User: The target is ribonuclease H from Priunavirus.

Target sequence: MKTWEIPSAQGYTDGGCHGNPGPGGWAWAIFNGDTIATSPFGTELKDWGGEKHTTNNRMEMTAMLELLKALPDINWHIDVIYTDSMLTKRGMMEWMEGWRSRGWKKAGNKKLENAELWQEIHKAYHSLIKPPRIEWVKAHDTSKGNLFVDALNQAAIADIELENF

Starting minibinder sequence: QVELAPGEDPADALELLLNRYYQWRDERRASGGGDEAVEHAAQEEAYARFERHLRRYDLREAEARQ

Predicted complex (target, then binder):
């Protein structure tokens, strides 16, 4: 019988913009159930940022990319990342291998929107020793993690809007 | 009306429906109507429309291969 295993935690992401395009933000956080996870030093595992001129889809993808890039430094096993972006979820789990096999193009050699972000996501995801599952959740999901990243993202967007003065 | 042609990428349909939703949401918020419950219901409808189109697309792709 096993006497000890590394505890599992969950990732949450959110991204969005005021305007499409417009000022936007992204955020992620790690939760152990209903409680934000912390580093060995007690620091909450979260991050956020923003861009002055971007799109909702780009910010959702950026939130995912930033979390994936952070995972190697996180002292928790992350077995799932939640997103309310069906484009991000289906792109990662169903479509991006096909785009990659065609040189990051759509069928008929047509341009893929945000191809550079898809390439970065693919690289970050497949560089992980044990990549998490990516699961979709509704935007109004009431889990603590989803509510937390929504609030963090709104603060990130507000910070970007203040910089426009 | 969003419908995938044979050989089209399903991401295009999803992006179109999402961008229509975002445009609707931005216009509604600008006019003072930013009700989250209404916005969430509209987003779910956009996803539901996408899922219906994807299912029809998959059937057409399967039939085309036969």
């Amino acid at each position: 019988m096993k006497t000890w295993e590394i505890p599992s935690a969950q990732g949450y992401t959110d991204g969005g913009c005021h305007g499409n395009p417009g000022p936007g933000g992204w955020a992620w956080a790690i939760f152990n159930g209903d409680t934000i996870a912390t580093s060995p030093f007690g620091t909450e595992l979260k991050d956020w940022g923003g861009e002055k001129h971007t799109t909702n889809n780009r910010m959702e993808m950026t939130a995912m990319l930033e979390l994936l890039k952070a995972l190697p430094d996180i002292n928790w096993h992350i077995d799932v990342i939640y997103t309310d972006s069906m484009l991000t979820k289906r792109g990662m789990m169903e479509w991006m291998e096909g785009w990659r096999s065609r040189g990051w193009k759509k069928a008929g050699n047509k341009k893929l929107e945000n191809a550079e972000l898809w390439q970065e996501i693919h690289k970050a995801y497949h560089s992980l020793i044990k990549p998490p599952r990516i699961e979709w959740v509704k935007a109004h999901d009431t889990s603590k993690g989803n509510l937390f990243v929504d609030a963090l993202n709104q603060a990130a967007i507000a910070d970007i809007e203040l910089e426009n003065f | 009306q969003v419908e995938l042609a044979p050989g089209e990428d399903p991401a295009d349909a999803l992006e179109l429906l999402l961008n229509r939703y975002y445009q609707w949401r931005d216009e509604r918020r600008a006019s003072g109507g930013g009700d989250e419950a209404v916005e969430h219901a509209a987003q779910e409808e956009a996803y539901a429309r996408f899922e219906r189109h994807l299912r029809r697309y998959d059937l057409r792709e399967a039939e085309a291969r036969q």

Expert: All the structures here, and all verdicts on whether binding goes up, goes down or holds steady, come from computation rather than measurement.

User: What does E15L do to the binder?

Expert: Predicted affinity falls sharply. Glu15, in the binder's first helix, rests against the target's Leu87, but with leucine there the model cannot place the binder reliably. Leucine would seem a natural partner for Leu87, so this contact does not explain the loss. The starting design remains the current lead.

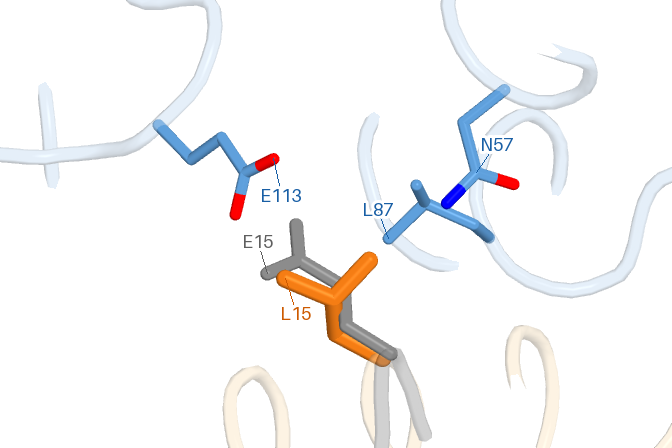
E15L beside the target's Asn57, Leu87 and Glu113, with the old side chain gray, the new one orange and target residues blue. Each close-up shows one of several predicted models, with close polar atoms joined by dashes; only those that persist from model to model count as bonds in the text.

User: What about L14V, one position earlier?

Expert: This mutant is predicted to bind much more weakly and is set aside. The binder's Leu14 sits against a hydrophobic patch formed by the target's Met86, Leu87 and Trp95. Valine keeps Leu87 and Trp95 but loses Met86, probably because it is too short. A new contact between binder Leu54 and target Arg90 does not compensate.

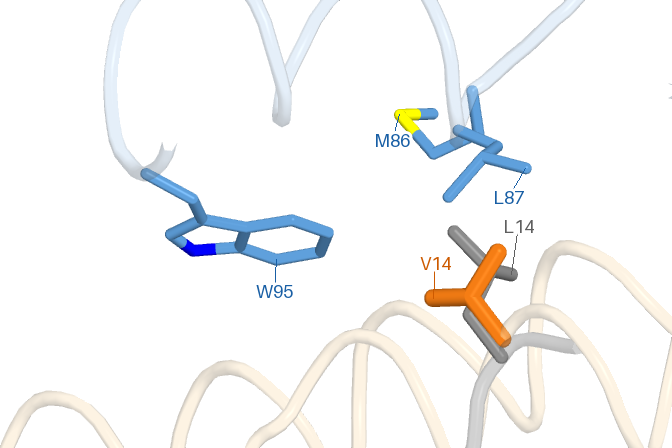
L14V with the target's Met86, Leu87 and Trp95.

User: And L14Q at the same position?

Expert: The replacement is predicted to be severely damaging, so Leu14 stays. No dependable binding arrangement emerges. Glutamine has the reach that valine lacks, but its polar amide is presumably a poor match for that hydrophobic patch.

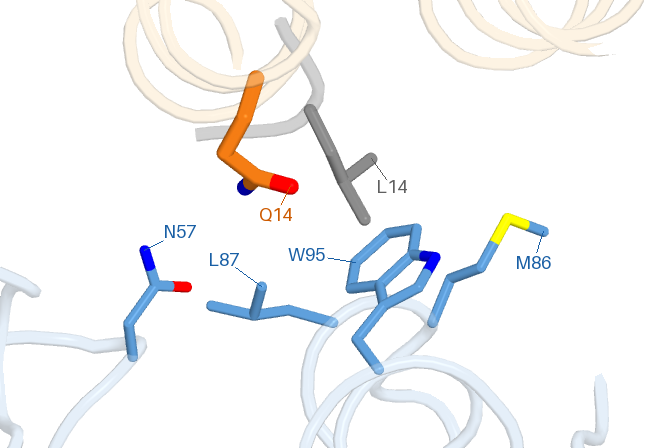
L14Q, overlaid on the earlier design's pose, with the target's Asn57, Met86, Leu87 and Trp95.

User: How does N19D fare?

Expert: Predicted affinity is essentially unchanged, and the current lead stands. Asn19, in the first helix, hydrogen-bonds to the target's Asn20, whereas aspartate only grazes it. The binder's Asp9 also stops packing against target Trp99. Neither interaction appears essential.

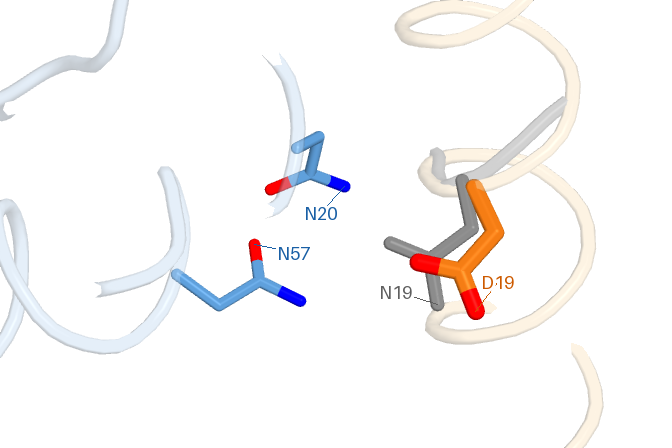
N19D near the target's Asn20 and Asn57.

User: What happens with L54D?

Expert: The mutant is predicted to bind more tightly and becomes the current lead. Leu54, in the binder's second helix, hardly reaches the target's Arg90, while aspartate forms a salt bridge with it. Giving that positive charge a negative partner is the likely benefit. The gain comes even though Asp9, in a binder loop, loses its contacts with target Trp99 and Lys106.

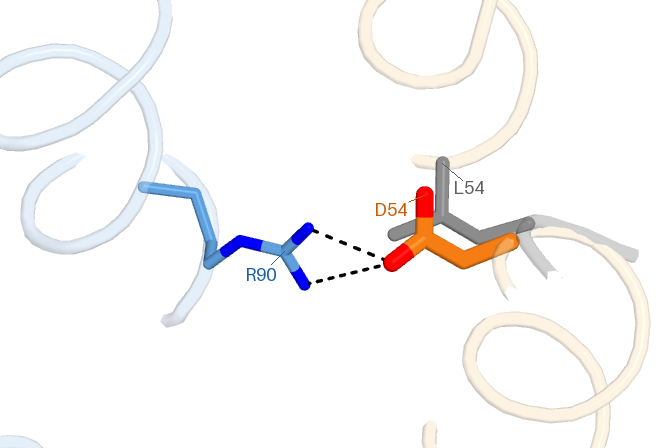
L54D with the target's Arg90.

User: What does L14F/E51L do on that background?

Expert: The pair is predicted to destabilize the complex greatly and is dropped. In the current lead, Leu14 fills the target's hydrophobic patch, and Glu51, in the second helix, just brushes target Met86. The mutant has no trustworthy docked structure. Phenylalanine may be too bulky, but the two replacements cannot be judged separately.

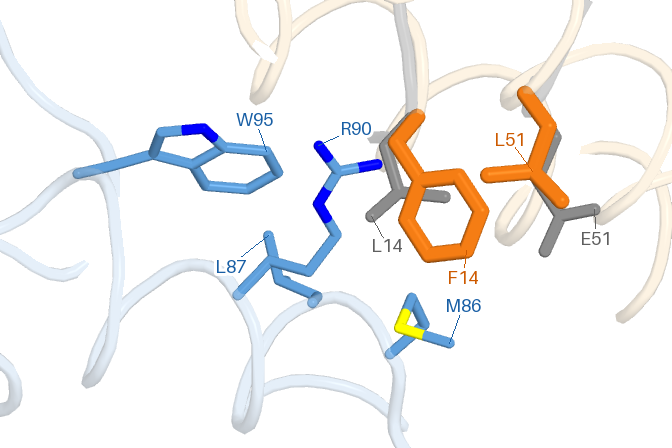
L14F/E51L with the target's Met86, Leu87, Arg90 and Trp95.

User: How does D54Y compare?

Expert: It is predicted to be tolerated, with no clear gain, so Asp54 is retained. Tyrosine gives up the salt bridge to the target's Arg90, but lies against Arg90 and Trp95 and hydrogen-bonds to Glu94 and Trp95. Meanwhile, the binder's Glu51 pairs with Arg90. These interactions plausibly make up for the lost one, suggesting that position 54 need not be charged.

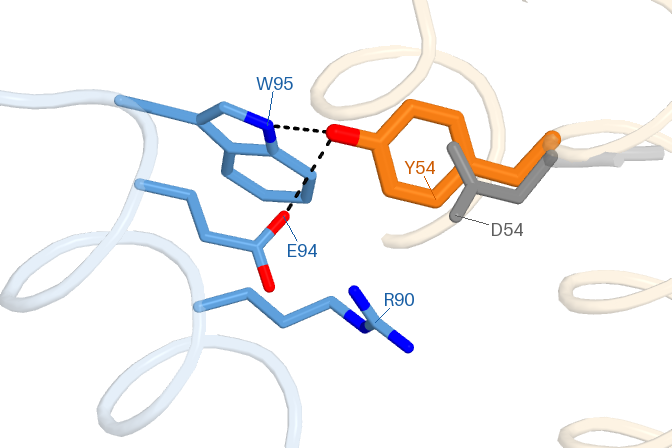
D54Y with the target's Arg90, Glu94 and Trp95.

User: What is the effect of Y22Q?

Expert: Predicted affinity drops steeply, and the mutant is discarded. Tyr22, in the first helix, packs against the target's Asn20 and Asn56, while glutamine offers only a hydrogen bond to Asn20. The binder's Arg25 also loses its hydrogen bonds to target Asn56 and the Cys17 backbone, and binder Glu15 comes away from Leu87. The ring may help seat this whole stretch of helix. A new hydrogen bond from binder His40 to target His140 does not rescue it.

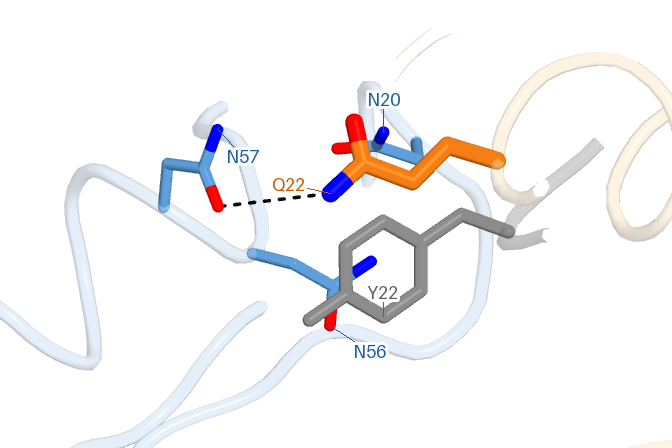
Y22Q with the target's Asn20, Asn56 and Asn57.

User: What about A11G/D54I?

Expert: Much weaker binding is predicted, and neither replacement is kept. Ala11, early in the first helix, nestles against the target's Trp95 and Trp99. Glycine, lacking the methyl group, barely meets them and may also loosen the helix. Ile54 cannot form the salt bridge and only skims target Arg90. Either loss could be responsible, and both occur as binder Asp9 regains contact with target Trp99 and Lys106.

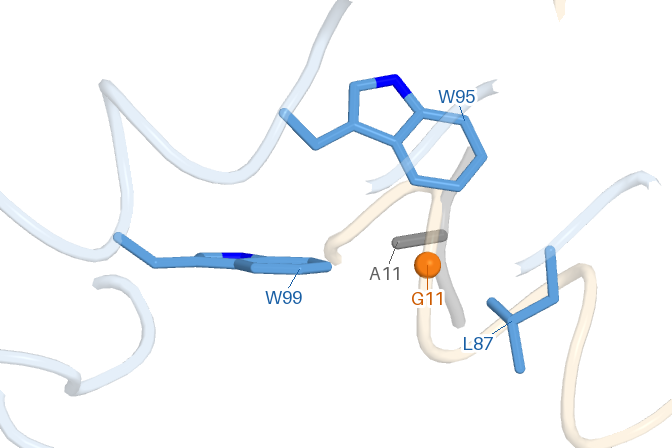
A11G with the target's Leu87, Trp95 and Trp99.

User: What does the charge reversal E44R do?

Expert: It is predicted to leave binding about the same, so the current lead holds. Glu44, in the second helix, forms a salt bridge with the target's Lys138 and a hydrogen bond with His140. Arginine makes no lasting contact with the target. The original interactions seem to add little overall, perhaps because water competes for these polar groups.

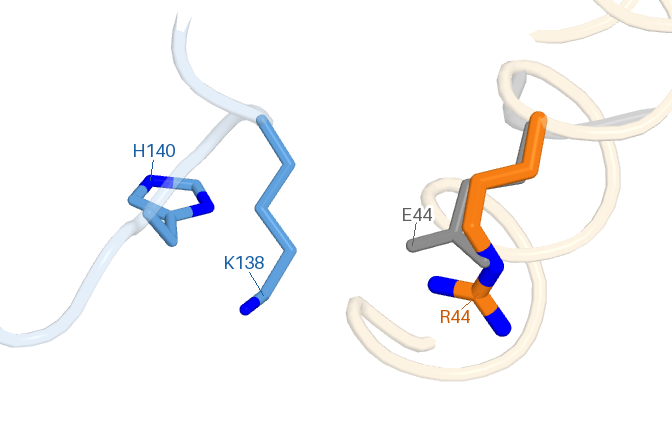
E44R with the target's Lys138 and His140.

User: And D26A?

Expert: Predicted affinity holds steady, and the replacement is not adopted. Asp26, in the first helix, touches the target's Gly19 and hydrogen-bonds to the Asn20 backbone. Alanine keeps only the Gly19 contact. Nearby, binder Asn19 switches its hydrogen bond from target Asn20 to Asn57, and binder Arg25 lets go of the Cys17 backbone. Binder Asp12 gains a salt bridge to target Lys110, so the gains and losses may balance.

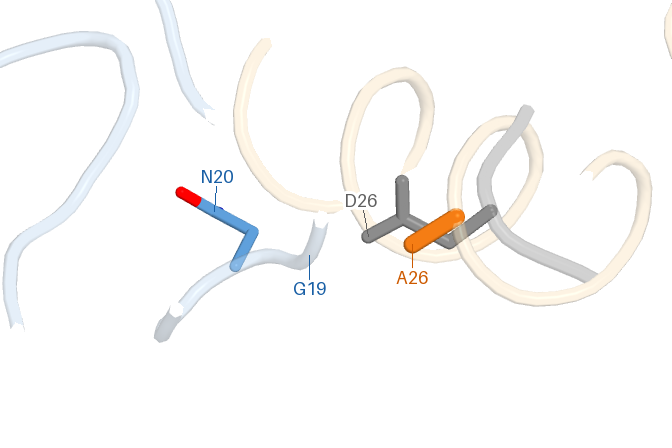
D26A with the target's Gly19 and Asn20.

User: How does E15M/E36R turn out?

Expert: The combination is predicted to be neutral and is not carried forward. Met15 lies against the target's Leu87 and Glu113, just as Glu15 does in the current lead. In the second helix, Glu36 has no stable partner, whereas arginine forms a salt bridge with target Asp150. Binder Asn19 loses its hydrogen bond to target Asn20. Position 15 may accept a long, unbranched side chain more readily than leucine, although one replacement could be masking the other's effect.

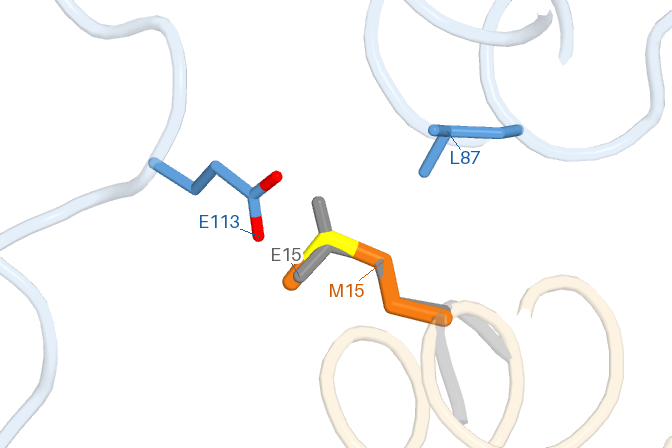
E15M with the target's Leu87 and Glu113.

User: What comes of A11V/Y47Q?

Expert: This mutant is predicted to bind more weakly, leaving the current lead in place. Val11 keeps alanine's contacts with the target's Trp95 and Trp99 and adds Lys106. Tyr47, in the second helix, packs against target Met86 and Trp136 and hydrogen-bonds to the backbone of Asp84 and Met86. Glutamine preserves the packing but not the hydrogen bonds, and binder His40 picks up target Ala139. The lost bonds are a plausible cause, but valine's share is unknown.

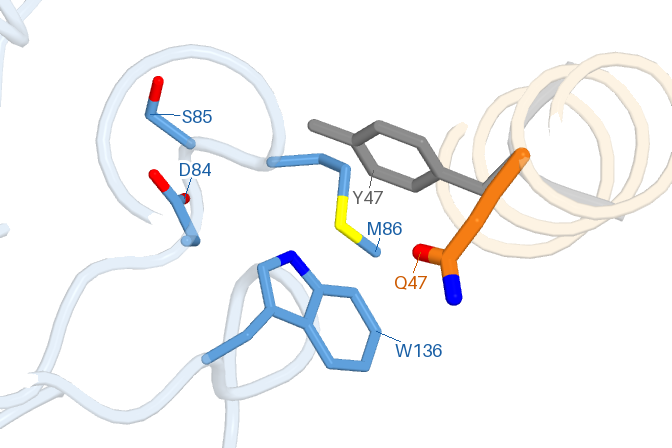
Y47Q with the target's Asp84, Ser85, Met86 and Trp136.

User: What about Y47N alone?

Expert: It is predicted to destabilize the complex, so Tyr47 stays. Asparagine still touches the target's Met86, as binder Phe50 now does too, but it loses Trp136 and the backbone hydrogen bonds. Tyrosine seems to suit this site because its ring supplies a packing surface while holding the hydroxyl far enough out to reach the target's backbone. Neither amide does both jobs.

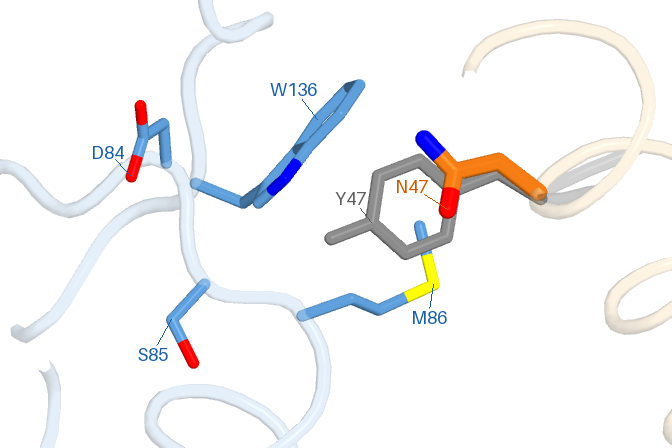
Y47N with the target's Asp84, Ser85, Met86 and Trp136.

User: How does Y22D do?

Expert: Predicted affinity falls a long way, and Tyr22 is kept. Aspartate hydrogen-bonds to the target's Asn20 and Asn56 and still packs against Asn20, but loses tyrosine's packing on Asn56. As with glutamine, binder Arg25 loses its bonds to target Cys17 and Asn56, and here binder Asn19 also releases Asn20. Even among polar neighbors, hydrogen bonds from a smaller side chain apparently cannot substitute for the ring.

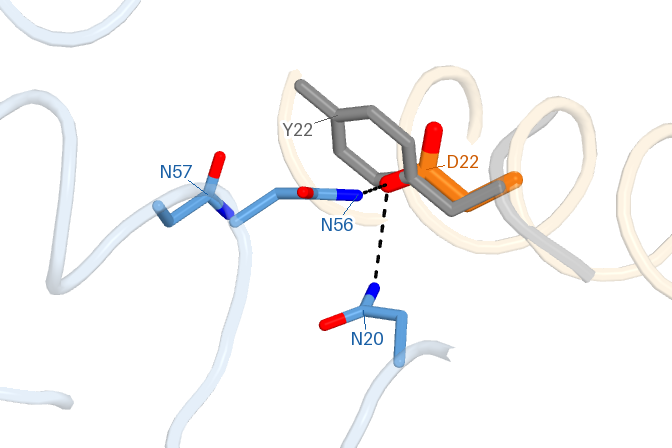
Y22D with the target's Asn20, Asn56 and Asn57.

User: What happens with D12K/Q43R?

Expert: These replacements are predicted to be highly damaging together, and both are dropped. Asp12, in the first helix, forms a salt bridge with the target's Lys106, while Gln43, in the second, scarcely contacts target Ala139. The model finds no convincing placement for the mutant. Lys12 would set one positive charge against another, which could explain the result, but Arg43 may contribute too.

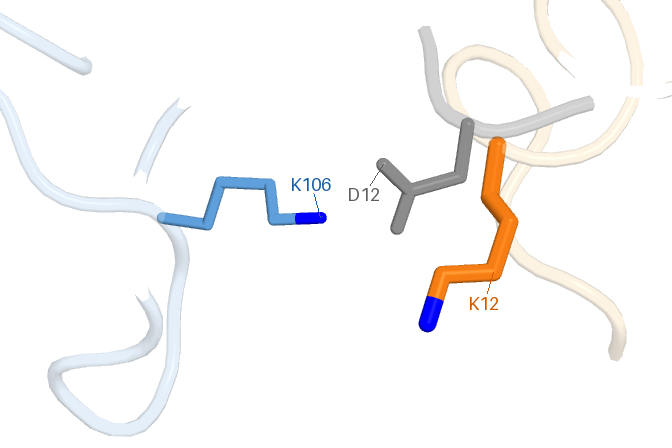
D12K, overlaid on the earlier design's pose, with the target's Lys106.

User: And E8M/E36R?

Expert: The pair is predicted to be advantageous, and this mutant becomes the current lead. Position 8, in a binder loop, makes no persistent target contact as either glutamate or methionine. Arg36 again forms the salt bridge with target Asp150 that Glu36 cannot. That pairing may help, but E36R gives no net gain alongside E15M and is never tested alone, so the credit belongs to the combination.

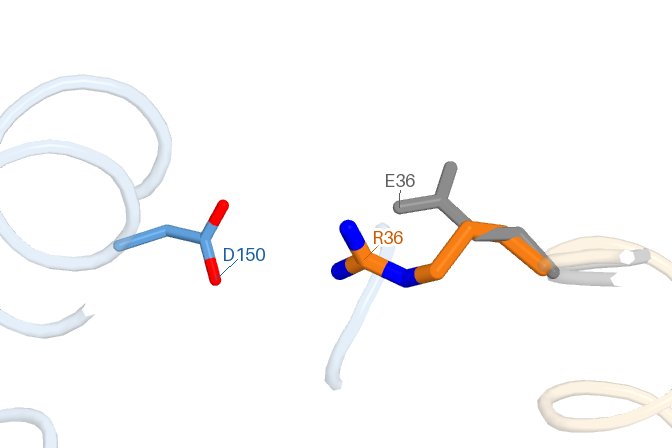
E36R with the target's Asp150.

User: Which design is best overall?

Expert: It is E8M/E36R/L54D, which is predicted to bind far more tightly than the starting design, with a confidently modelled interface.

Final sequence: QVELAPGMDPADALELLLNRYYQWRDERRASGGGDRAVEHAAQEEAYARFERHDRRYDLREAEARQ

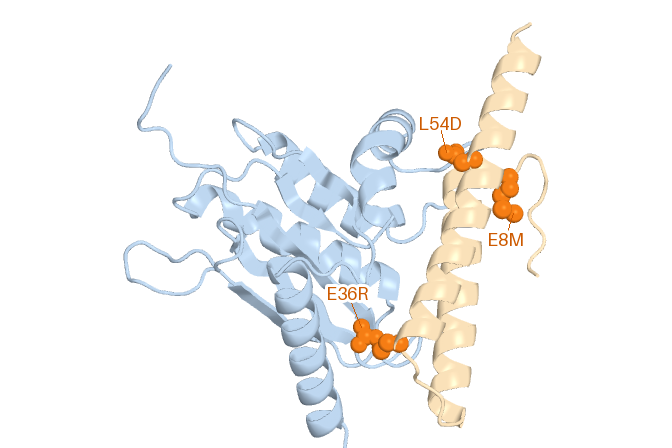
The whole final complex, with the target pale blue, the binder pale orange and the side chains that differ from the start as orange spheres.

User: What does this target want from a binder?

Expert: The predictions favor leucine at binder position 14, filling the target's Met86, Leu87 and Trp95 patch, and tyrosines at 22 and 47. Tyr22 covers target Asn20 and Asn56 and seems to support the hydrogen bonds of binder Arg25. Tyr47 combines packing on target Met86 and Trp136 with hydrogen bonds to the backbone.

Around these anchors, they favor aspartate at 54 facing target Arg90, with tyrosine a comparable alternative. Mutants with paired replacements give more tentative support for Ala11 against the target's tryptophans, Asp12 opposite Lys106, and Arg36 opposite Asp150 together with Met8. Binder positions 19, 26 and 44 are more forgiving, each accepting the one replacement tried.

The changes to avoid are a shorter or polar side chain at 14, leucine at 15, and smaller polar residues in place of either anchoring tyrosine, all of which lower predicted affinity.